# Editing a nanobody against ribosomal protein uL22

A protein surface made mostly of loops gives a binder few rigid features to hold. The site considered here, on the bacterial large ribosomal subunit protein uL22, brings together the end of a helix, a short piece of strand, a loop and both ends of the chain. It mixes acidic side chains with exposed backbone and a few hydrophobic groups, and a binder must make up for the water it strips from the polar ones.

Target sequence: MSSLSAKASIIRLRTSPQKLNLVAAVIRNMKVSEALVQLTFSPKRIAYDVKKCLQSAIANAENNMGLDIDSLIVSSATVGRSIVMKRFRARARGRGAKITKPFSNLYITVSEREER

Starting nanobody (VHH): QVQLVESGGGLVQAGGSLRLSCAASGFTSPIRQMAWYRQAPGKEREWVAAIYIGKGEIKYADSVKGRFTISRDNAKNTVYLQMNSLKPEDTAVYYCYVFARSGYWGQGTQVTVSA

Predicted starting complex, target first:
């Protein structure tokens, strides 16, 4: 027997995979109501984007899959690397610093909570 | 052991009505959700209607609002789907879904709506 799930993702978030994963790890396996609270009160800026992604997954679960929100947990919150090269505009006298700004993808799955 | 027994499917002309039922037995945890899904040939299974027992809420997919009614008999752990004004597009295998500690699916009952 398997429970139903719904997914959402956000691509090309302007943050490193390590920073994004720290927030994603906090919400893994939480009830979605508790995860929303944790993200709302998190001091980290990226938590806002994680919250938006989670809200999208919850909306898909409720509206498209007919799932009971009170039964949902964050069954998966995974992070993928998305690299975009960026150059600083200031080309100073023969030596410019090229900085790779990390971008990351976030994938959230919410599922009906199964008891163990 | 958990059992879901669906009944009430069949062949009906467009505009007709059918009533599906799904008897749930063998649950050791409180049932939190009872629902109906359907799957037409070559398509993905889609949600039709649900009862969220803790909240006392009932919800319908937009495609069936006003035509279908979900209900349940609390004493018998049985969920019903009254299908009125049936259209050929409603032709599908209809599945009962019950969620308690985990989700359980019935084996399905065929509903065929002829033009």
């Amino acid at each position: 027997m398997s429970s139903l799930s719904a997914k959402a993702s956000i691509i090309r978030l302007r943050t490193s995979p390590q920073k994004l994963n720290l927030v994603a790890a906090v919400i893994r396996n939480m009830k979605v109501s508790e995860a929303l609270v944790q993200l709302t009160f998190s001091p980290k800026r990226i938590a806002y984007d994680v919250k938006k992604c989670l809200q999208s997954a919850i909306a898909n679960a409720e509206n498209n899959m007919g799932l009971d929100i009170d039964s949902l947990i964050v069954s998966s919150a995974t992070v993928g690397r998305s690299i975009v090269m960026k150059r600083f505009r200031a080309r100073a006298r023969g030596r410019g610093a090229k900085i790779t700004k990390p971008f990351s993808n976030l994938y959230i799955t919410v599922s009906e909570r199964e008891e163990r | 052991q958990v059992q879901l027994v669906e009944s009430g499917g069949g062949l009906v002309q467009a505009g007709g009505s059918l009533r599906l039922s799904c008897a749930a037995s063998g649950f050791t945890s409180p049932i939190r959700q009872m629902a109906w899904y359907r799957q037409a040939p070559g398509k993905e299974r889609e949600w039709v209607a649900a009862i969220y027992i803790g909240k006392g809420e009932i919800k319908y997919a937009d495609s069936v609002k006003g035509r279908f009614t979900i209900s349940r008999d609390n004493a018998k752990n049985t969920v019903y789907l009254q299908m009125n004004s049936l259209k050929p597009e409603d032709t599908a295998v209809y599945y009962c879904y019950v969620f308690a500690r985990s989700g359980y699916w019935g084996q399905g009952t065929q509903v065929t709506v002829s033009a």

Residues are numbered sequentially along each chain, without an antibody numbering scheme. All the complexes were computer models, so the structures and binding outcomes are predictions rather than measurements. Each mutant was made from the running best and compared with it. The first running best was the starting nanobody, which could not be placed on the target with confidence.

## K55L

The edit K55L, in CDR2, gave weaker predicted binding. It exchanged a flexible, positively charged side chain for a branched hydrophobic one. Neither version had a reliable pose, so contacts could not explain the loss. The starting design remained the running best.

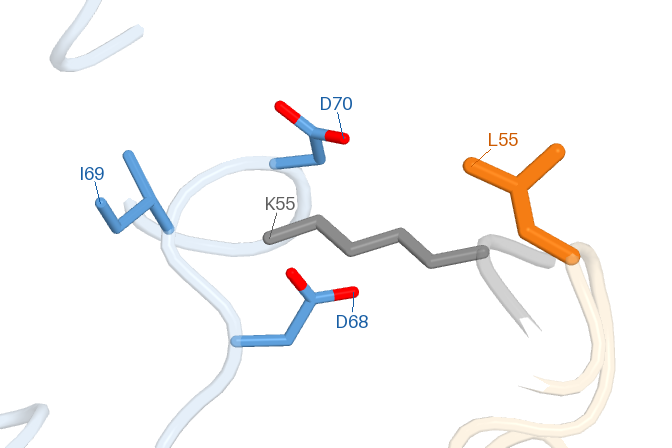
The K55L edit with target Asp68, Ile69 and Asp70, showing the old side chain in gray, the new one in orange and target residues in blue. Each close-up shows one of several predicted models, with close polar atoms joined by dashes; the discussion ignores those that don't recur across predictions.

## F99L and S102G

Together, the CDR3 edits F99L and S102G produced a large predicted gain. The nanobody now had a credible pose, in which its Leu99 packed against target Glu112 and its Gly102 grazed target Met1. Leucine is smaller than phenylalanine, and glycine allows backbone angles that serine disfavors, so the loop may have settled more easily against the target. Neither edit could be credited alone, and both were carried forward.

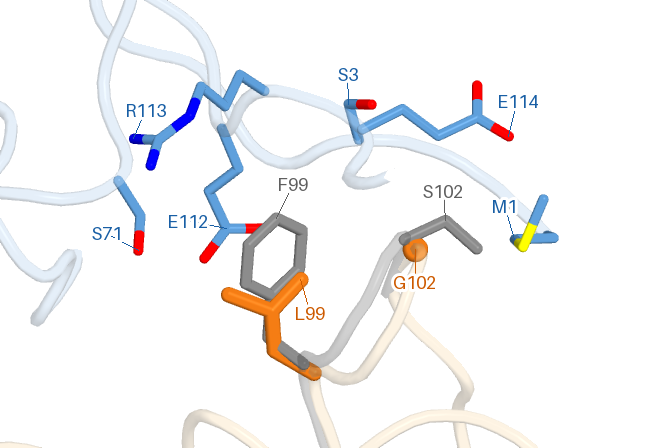
The F99L and S102G edits with target Met1, Ser71, Glu112 and Glu114.

## Q33R

Predicted binding was stronger with Q33R, in CDR1. The binder's Gln33 had formed a hydrogen bond to the backbone of target Gly66. Arginine preserved that bond, packed on target Leu67 and added a salt bridge to target Glu112. Its long stem and charged tip apparently suited a spot where backbone, a hydrophobic group and a carboxylate lay close together.

There were costs: binder Arg32 lost a hydrogen bond to target Ser71, and binder Tyr97 stopped packing on Glu112. The mutant nevertheless became the running best.

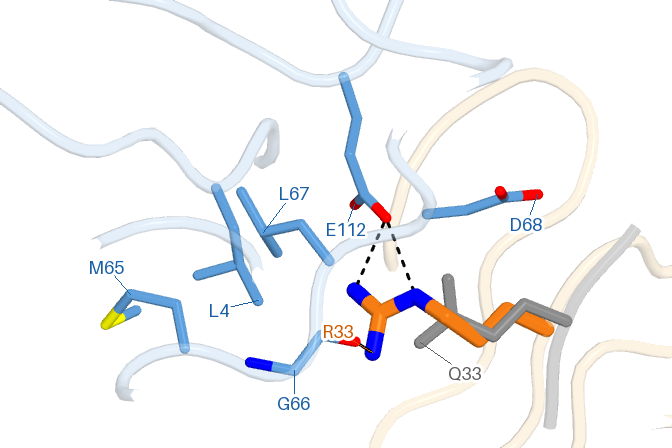
The Q33R edit with target Gly66, Leu67 and Glu112.

## G103R

G103R, in CDR3, led to a large predicted loss. The binder's Gly103 had only brushed target Ser2, and with arginine there the complex had no dependable pose. A long side chain may have crowded the target's N-terminus, or the loop may have needed glycine's flexibility. The edit was dropped.

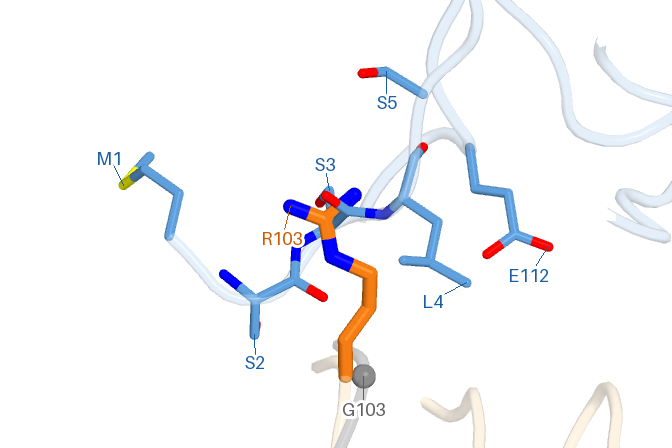
The G103R mutant laid onto the earlier design's pose, with target Met1, Ser2, Ser3 and Leu4.

## Y97F

With Y97F, in CDR3, predicted binding was much weaker. The binder's Tyr97 had packed on target Leu4 and formed a hydrogen bond to target Glu112. Phenylalanine kept the packing but lacked the hydroxyl for the bond. In CDR1, Arg32 and Arg33 also lost their hydrogen bonds to the backbone of target Arg113 and Gly66, respectively. That one hydroxyl therefore seemed to help position the wider interface, and tyrosine was retained.

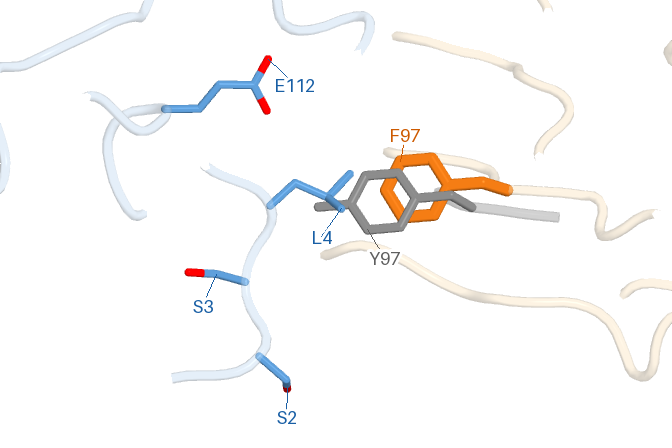
The Y97F edit with target Leu4 and Glu112.

## R32Q and K55H

Pairing R32Q in CDR1 with K55H in CDR2 weakened predicted binding sharply. The binder's Arg32 had packed on target Glu115, formed a salt bridge with it and bonded to the backbone of target Arg113, despite their like charges. Gln32 still packed on Glu115 and bonded to its backbone, but had no charge to pair with it.

Binder Lys55 had formed salt bridges with target Asp68 and Asp70, whereas His55 made only a glancing contact with Asp68. Binder Glu57 now lay near that same acid, and other contacts disappeared, including the salt bridge from binder Lys59 to target Glu62. Removing two positive charges from an acidic site was a plausible cause, though the share of each was unknown. Neither edit was kept.

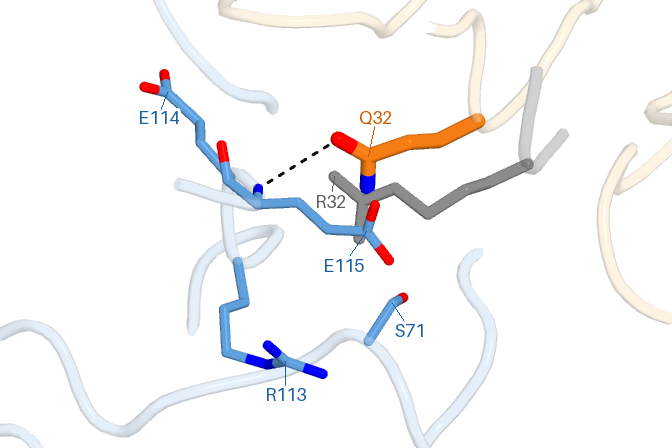
The R32Q edit with target Ser71, Arg113, Glu114 and Glu115.

## G102I

G102I, in CDR3, left predicted binding essentially unchanged. In the running best, Gly102 had no consistent contact with the target, while isoleucine packed on target Glu114. Binder Arg32 also regained its hydrogen bond to target Ser71, and binder Trp105 packed on target Met1. The extra contacts brought no clear benefit, for reasons the model did not reveal, and Gly102 stayed.

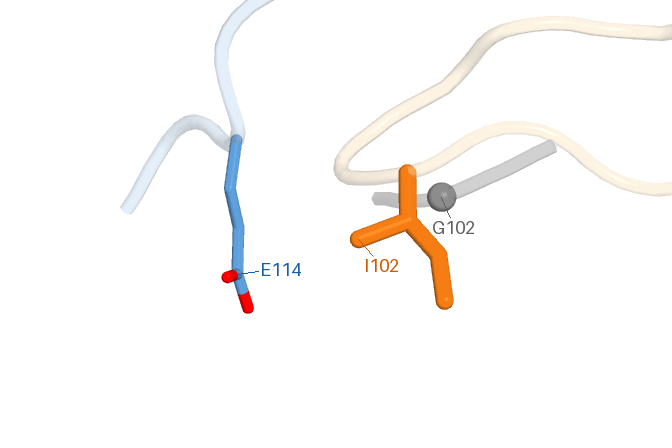
The G102I edit with target Glu114.

## R32H and Y97W

A large predicted loss followed R32H in CDR1 combined with Y97W in CDR3. The mutant had no reliable pose. Histidine is shorter than arginine and usually neutral, making it a poor substitute opposite target Glu115. Tryptophan is bulkier than tyrosine and holds its hydrogen-bond donor in a different place, which may not have suited target Glu112. Either edit could have been responsible, and both were discarded.

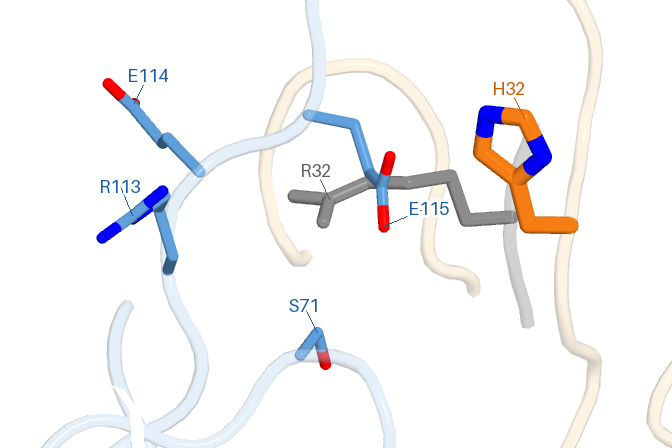
The R32H edit with target Arg113, Glu114 and Glu115.

## R32N and R33N

The neighboring CDR1 edits R32N and R33N made predicted binding far weaker. The two arginines had formed salt bridges with target Glu115 and Glu112, respectively, and both had bonded to target backbone. With asparagines, the nanobody could no longer be placed confidently. Short neutral amides probably lacked the reach and charge for those roles, and the running best stood.

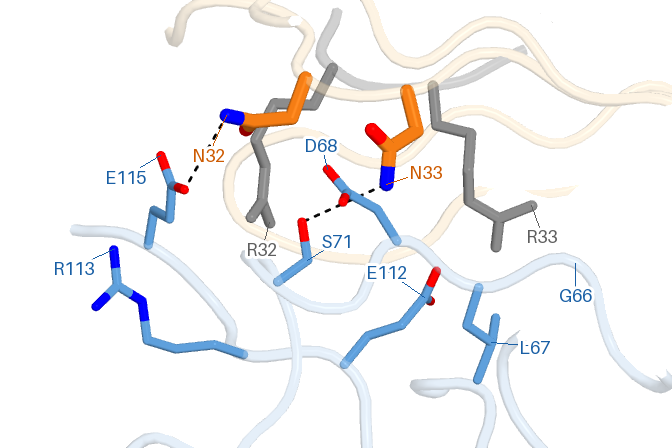
The R32N and R33N edits with target Gly66, Leu67, Glu112, Arg113 and Glu115.

## R32K

R32K, in CDR1, resulted in a predicted loss. Lysine maintained the salt bridge to target Glu115, but lost arginine's packing on that residue and its hydrogen bond to the backbone of target Arg113. This suggested that charge was only part of the contribution, since arginine's flat guanidinium group can donate hydrogen bonds in several directions. Arg32 was retained.

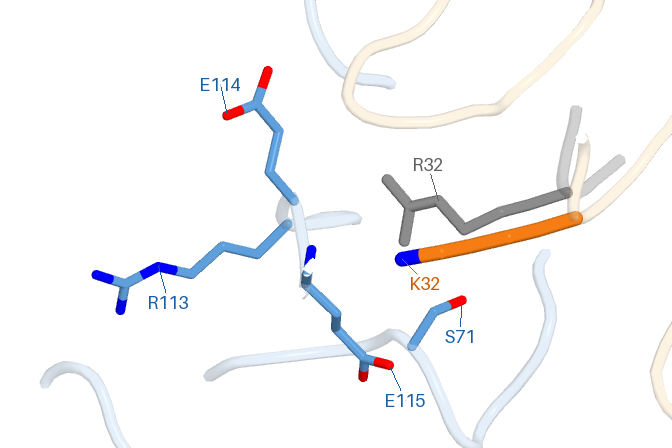
The R32K edit with target Arg113 and Glu115.

## Y97T

Predicted binding fell steeply with Y97T, in CDR3. The pose in which binder Tyr97 had touched target Leu4 and Glu112 gave way to an uncertain one. Threonine has a hydroxyl too, but holds it close to the backbone. Taken with Y97F, this implied that the position needed both the hydroxyl and the ring that carried it outward. The edit was not kept.

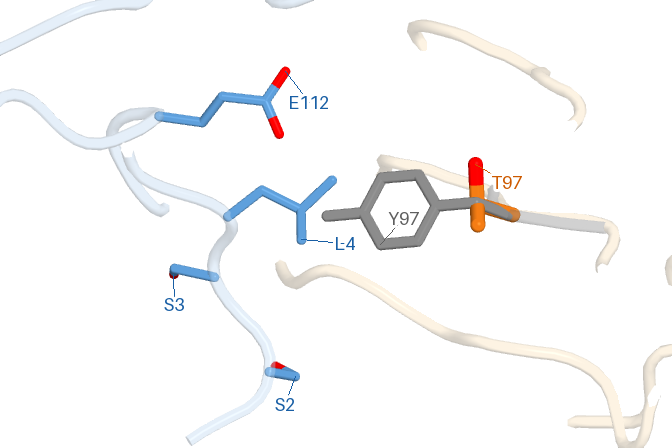
The Y97T mutant laid onto the earlier design's pose, with target Leu4 and Glu112.

## R32M and K59S

The mutant with R32M in CDR1 and K59S in CDR2 had weaker predicted binding. Binder Met32 packed on target Glu114 and Glu115 but lost arginine's polar bonds. Binder Ser59 only skimmed target Gly66, whereas lysine had formed a salt bridge with target Glu62.

Nearby contacts rearranged. Binder Tyr52 traded its hydrogen bond to target Gly66 for bonds to Asp68 and Ser71, and binder Arg33 gained one to the backbone of target Met65 while losing its packing on Leu67. The new contacts apparently did not make up for the losses, and both edits were dropped.

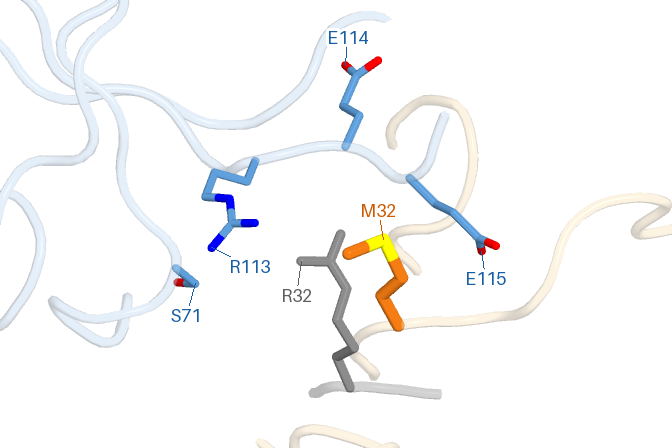
The R32M edit with target Arg113, Glu114 and Glu115.

## Y52V and Y97M

Y52V in CDR2, together with Y97M in CDR3, brought a large predicted loss. The binder's Tyr52 had packed on target Gly66 and Asp68 and bonded to the Gly66 backbone, while Tyr97 had engaged target Leu4 and Glu112. Both replacements removed a ring and a hydroxyl, and no convincing pose remained. Because other changes at position 97 were damaging alone, this mutant said little about Tyr52 itself. Both tyrosines stayed.

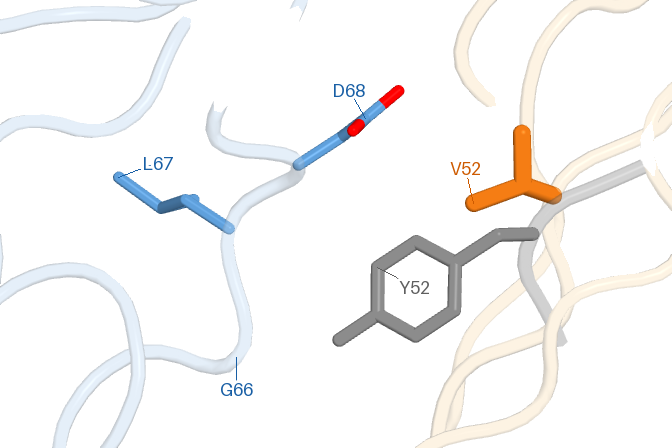
The Y52V edit with target Gly66, Leu67 and Asp68.

## R32A and R33Q

Predicted binding was much weaker with R32A and R33Q, both in CDR1. Alanine removed the side chain that had paired with target Glu115, and the return to glutamine removed the charge facing target Glu112. As with the two asparagines, the model found no secure placement, again suggesting that this loop depended on long, positive side chains. The running best was unchanged.

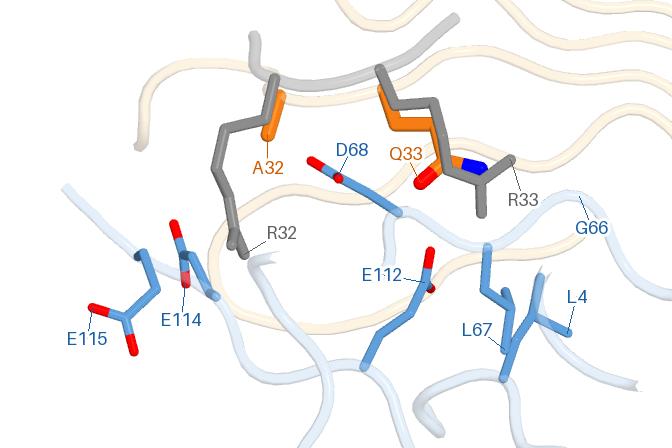
The R32A and R33Q edits with target Gly66, Leu67, Glu112 and Glu115.

## L99Y

L99Y, in CDR3, yielded a predicted gain. Leucine had packed only on target Glu112. Tyrosine kept that contact, extended the packing to target Ser71 and formed a hydrogen bond to the backbone of target Arg113. A ring with a polar tip seemed to suit this exposed backbone, and it offered a hydroxyl that the original phenylalanine lacked.

Binder Tyr97 resumed packing on Glu112, and binder Arg101 bonded to the backbone of target Glu115. Meanwhile, binder Arg32 lost its contacts with Glu115 and its bond to Arg113, so CDR3 appeared to take over the target's C-terminal tail from CDR1. This mutant became the running best.

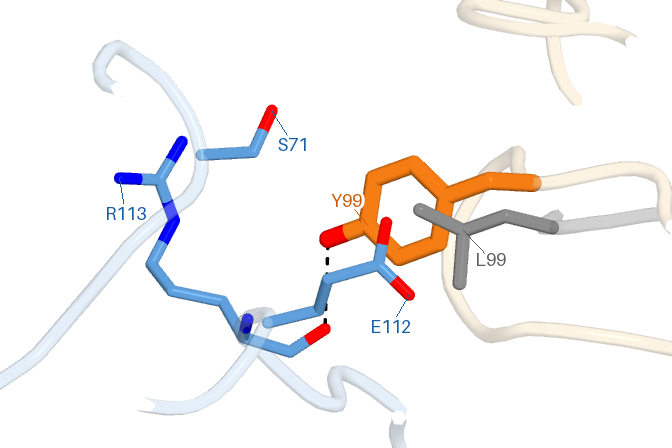
The L99Y edit with target Ser71, Glu112 and Arg113.

## Y97D

Y97D, in CDR3, weakened predicted binding greatly. The binder's Tyr97 had packed on target Leu4 and Glu112 and formed a hydrogen bond to the latter. With aspartate, the pose became unreliable. The edit removed the ring and hydroxyl and probably put a negative charge near the target's carboxylate. It was discarded.

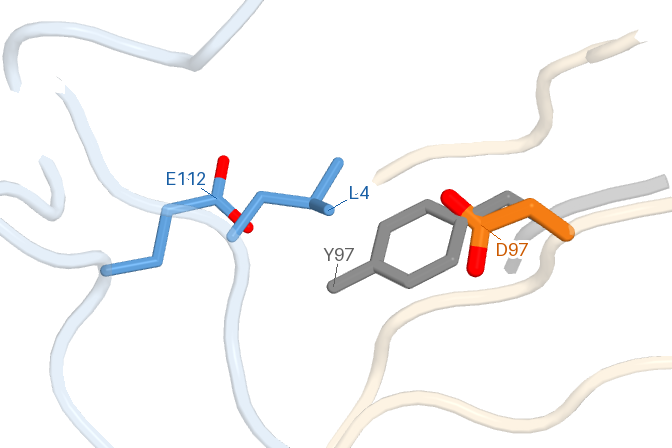
The Y97D edit with target Leu4 and Glu112.

## The final design

The best design overall was the L99Y mutant, which differed from the start by Q33R, F99Y and S102G. Its predicted binding was far stronger than that of the starting nanobody, although its modeled interface was only moderately confident.

Final sequence: QVQLVESGGGLVQAGGSLRLSCAASGFTSPIRRMAWYRQAPGKEREWVAAIYIGKGEIKYADSVKGRFTISRDNAKNTVYLQMNSLKPEDTAVYYCYVYARGGYWGQGTQVTVSA

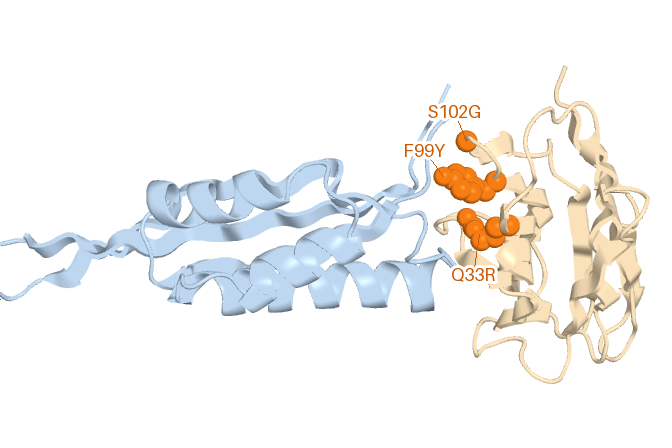
The whole final complex, with the target in pale blue, the binder in pale orange and side chains that differ from the start as orange spheres.

## What this target wants from a binder

The predictions favored a binder that surrounded target Glu112 and made hydrogen bonds to the exposed backbone nearby. Three binder positions had the clearest support. Position 33 favored arginine, which paired with Glu112 and reached the Gly66 backbone. Position 97 favored tyrosine, with a ring for Leu4 and a hydroxyl for Glu112. Position 99 favored tyrosine over leucine, adding a bond to the Arg113 backbone.

In CDR2, binder Lys55 paired with target Asp68 and Asp70, and binder Tyr52 lay against target Gly66 and Asp68, although neither was edited alone in a confidently posed design. Binder Arg101 held target Glu115. In the framework, Tyr37 and Trp105 packed on target Leu4, and Trp47 covered target Asn63 through Gly66, but these four residues were never edited. Arginine was preferred at binder position 32 before L99Y, yet afterward it merely lay near the like charge of target Arg113, leaving its final value uncertain.

The predictions argued against replacing Tyr97, even with phenylalanine, against stripping positive charge from CDR1 and CDR2, and against arginine in place of Gly103. They favored charges and hydroxyls that could reach a specific partner, while added hydrophobic bulk at position 102 made no clear difference.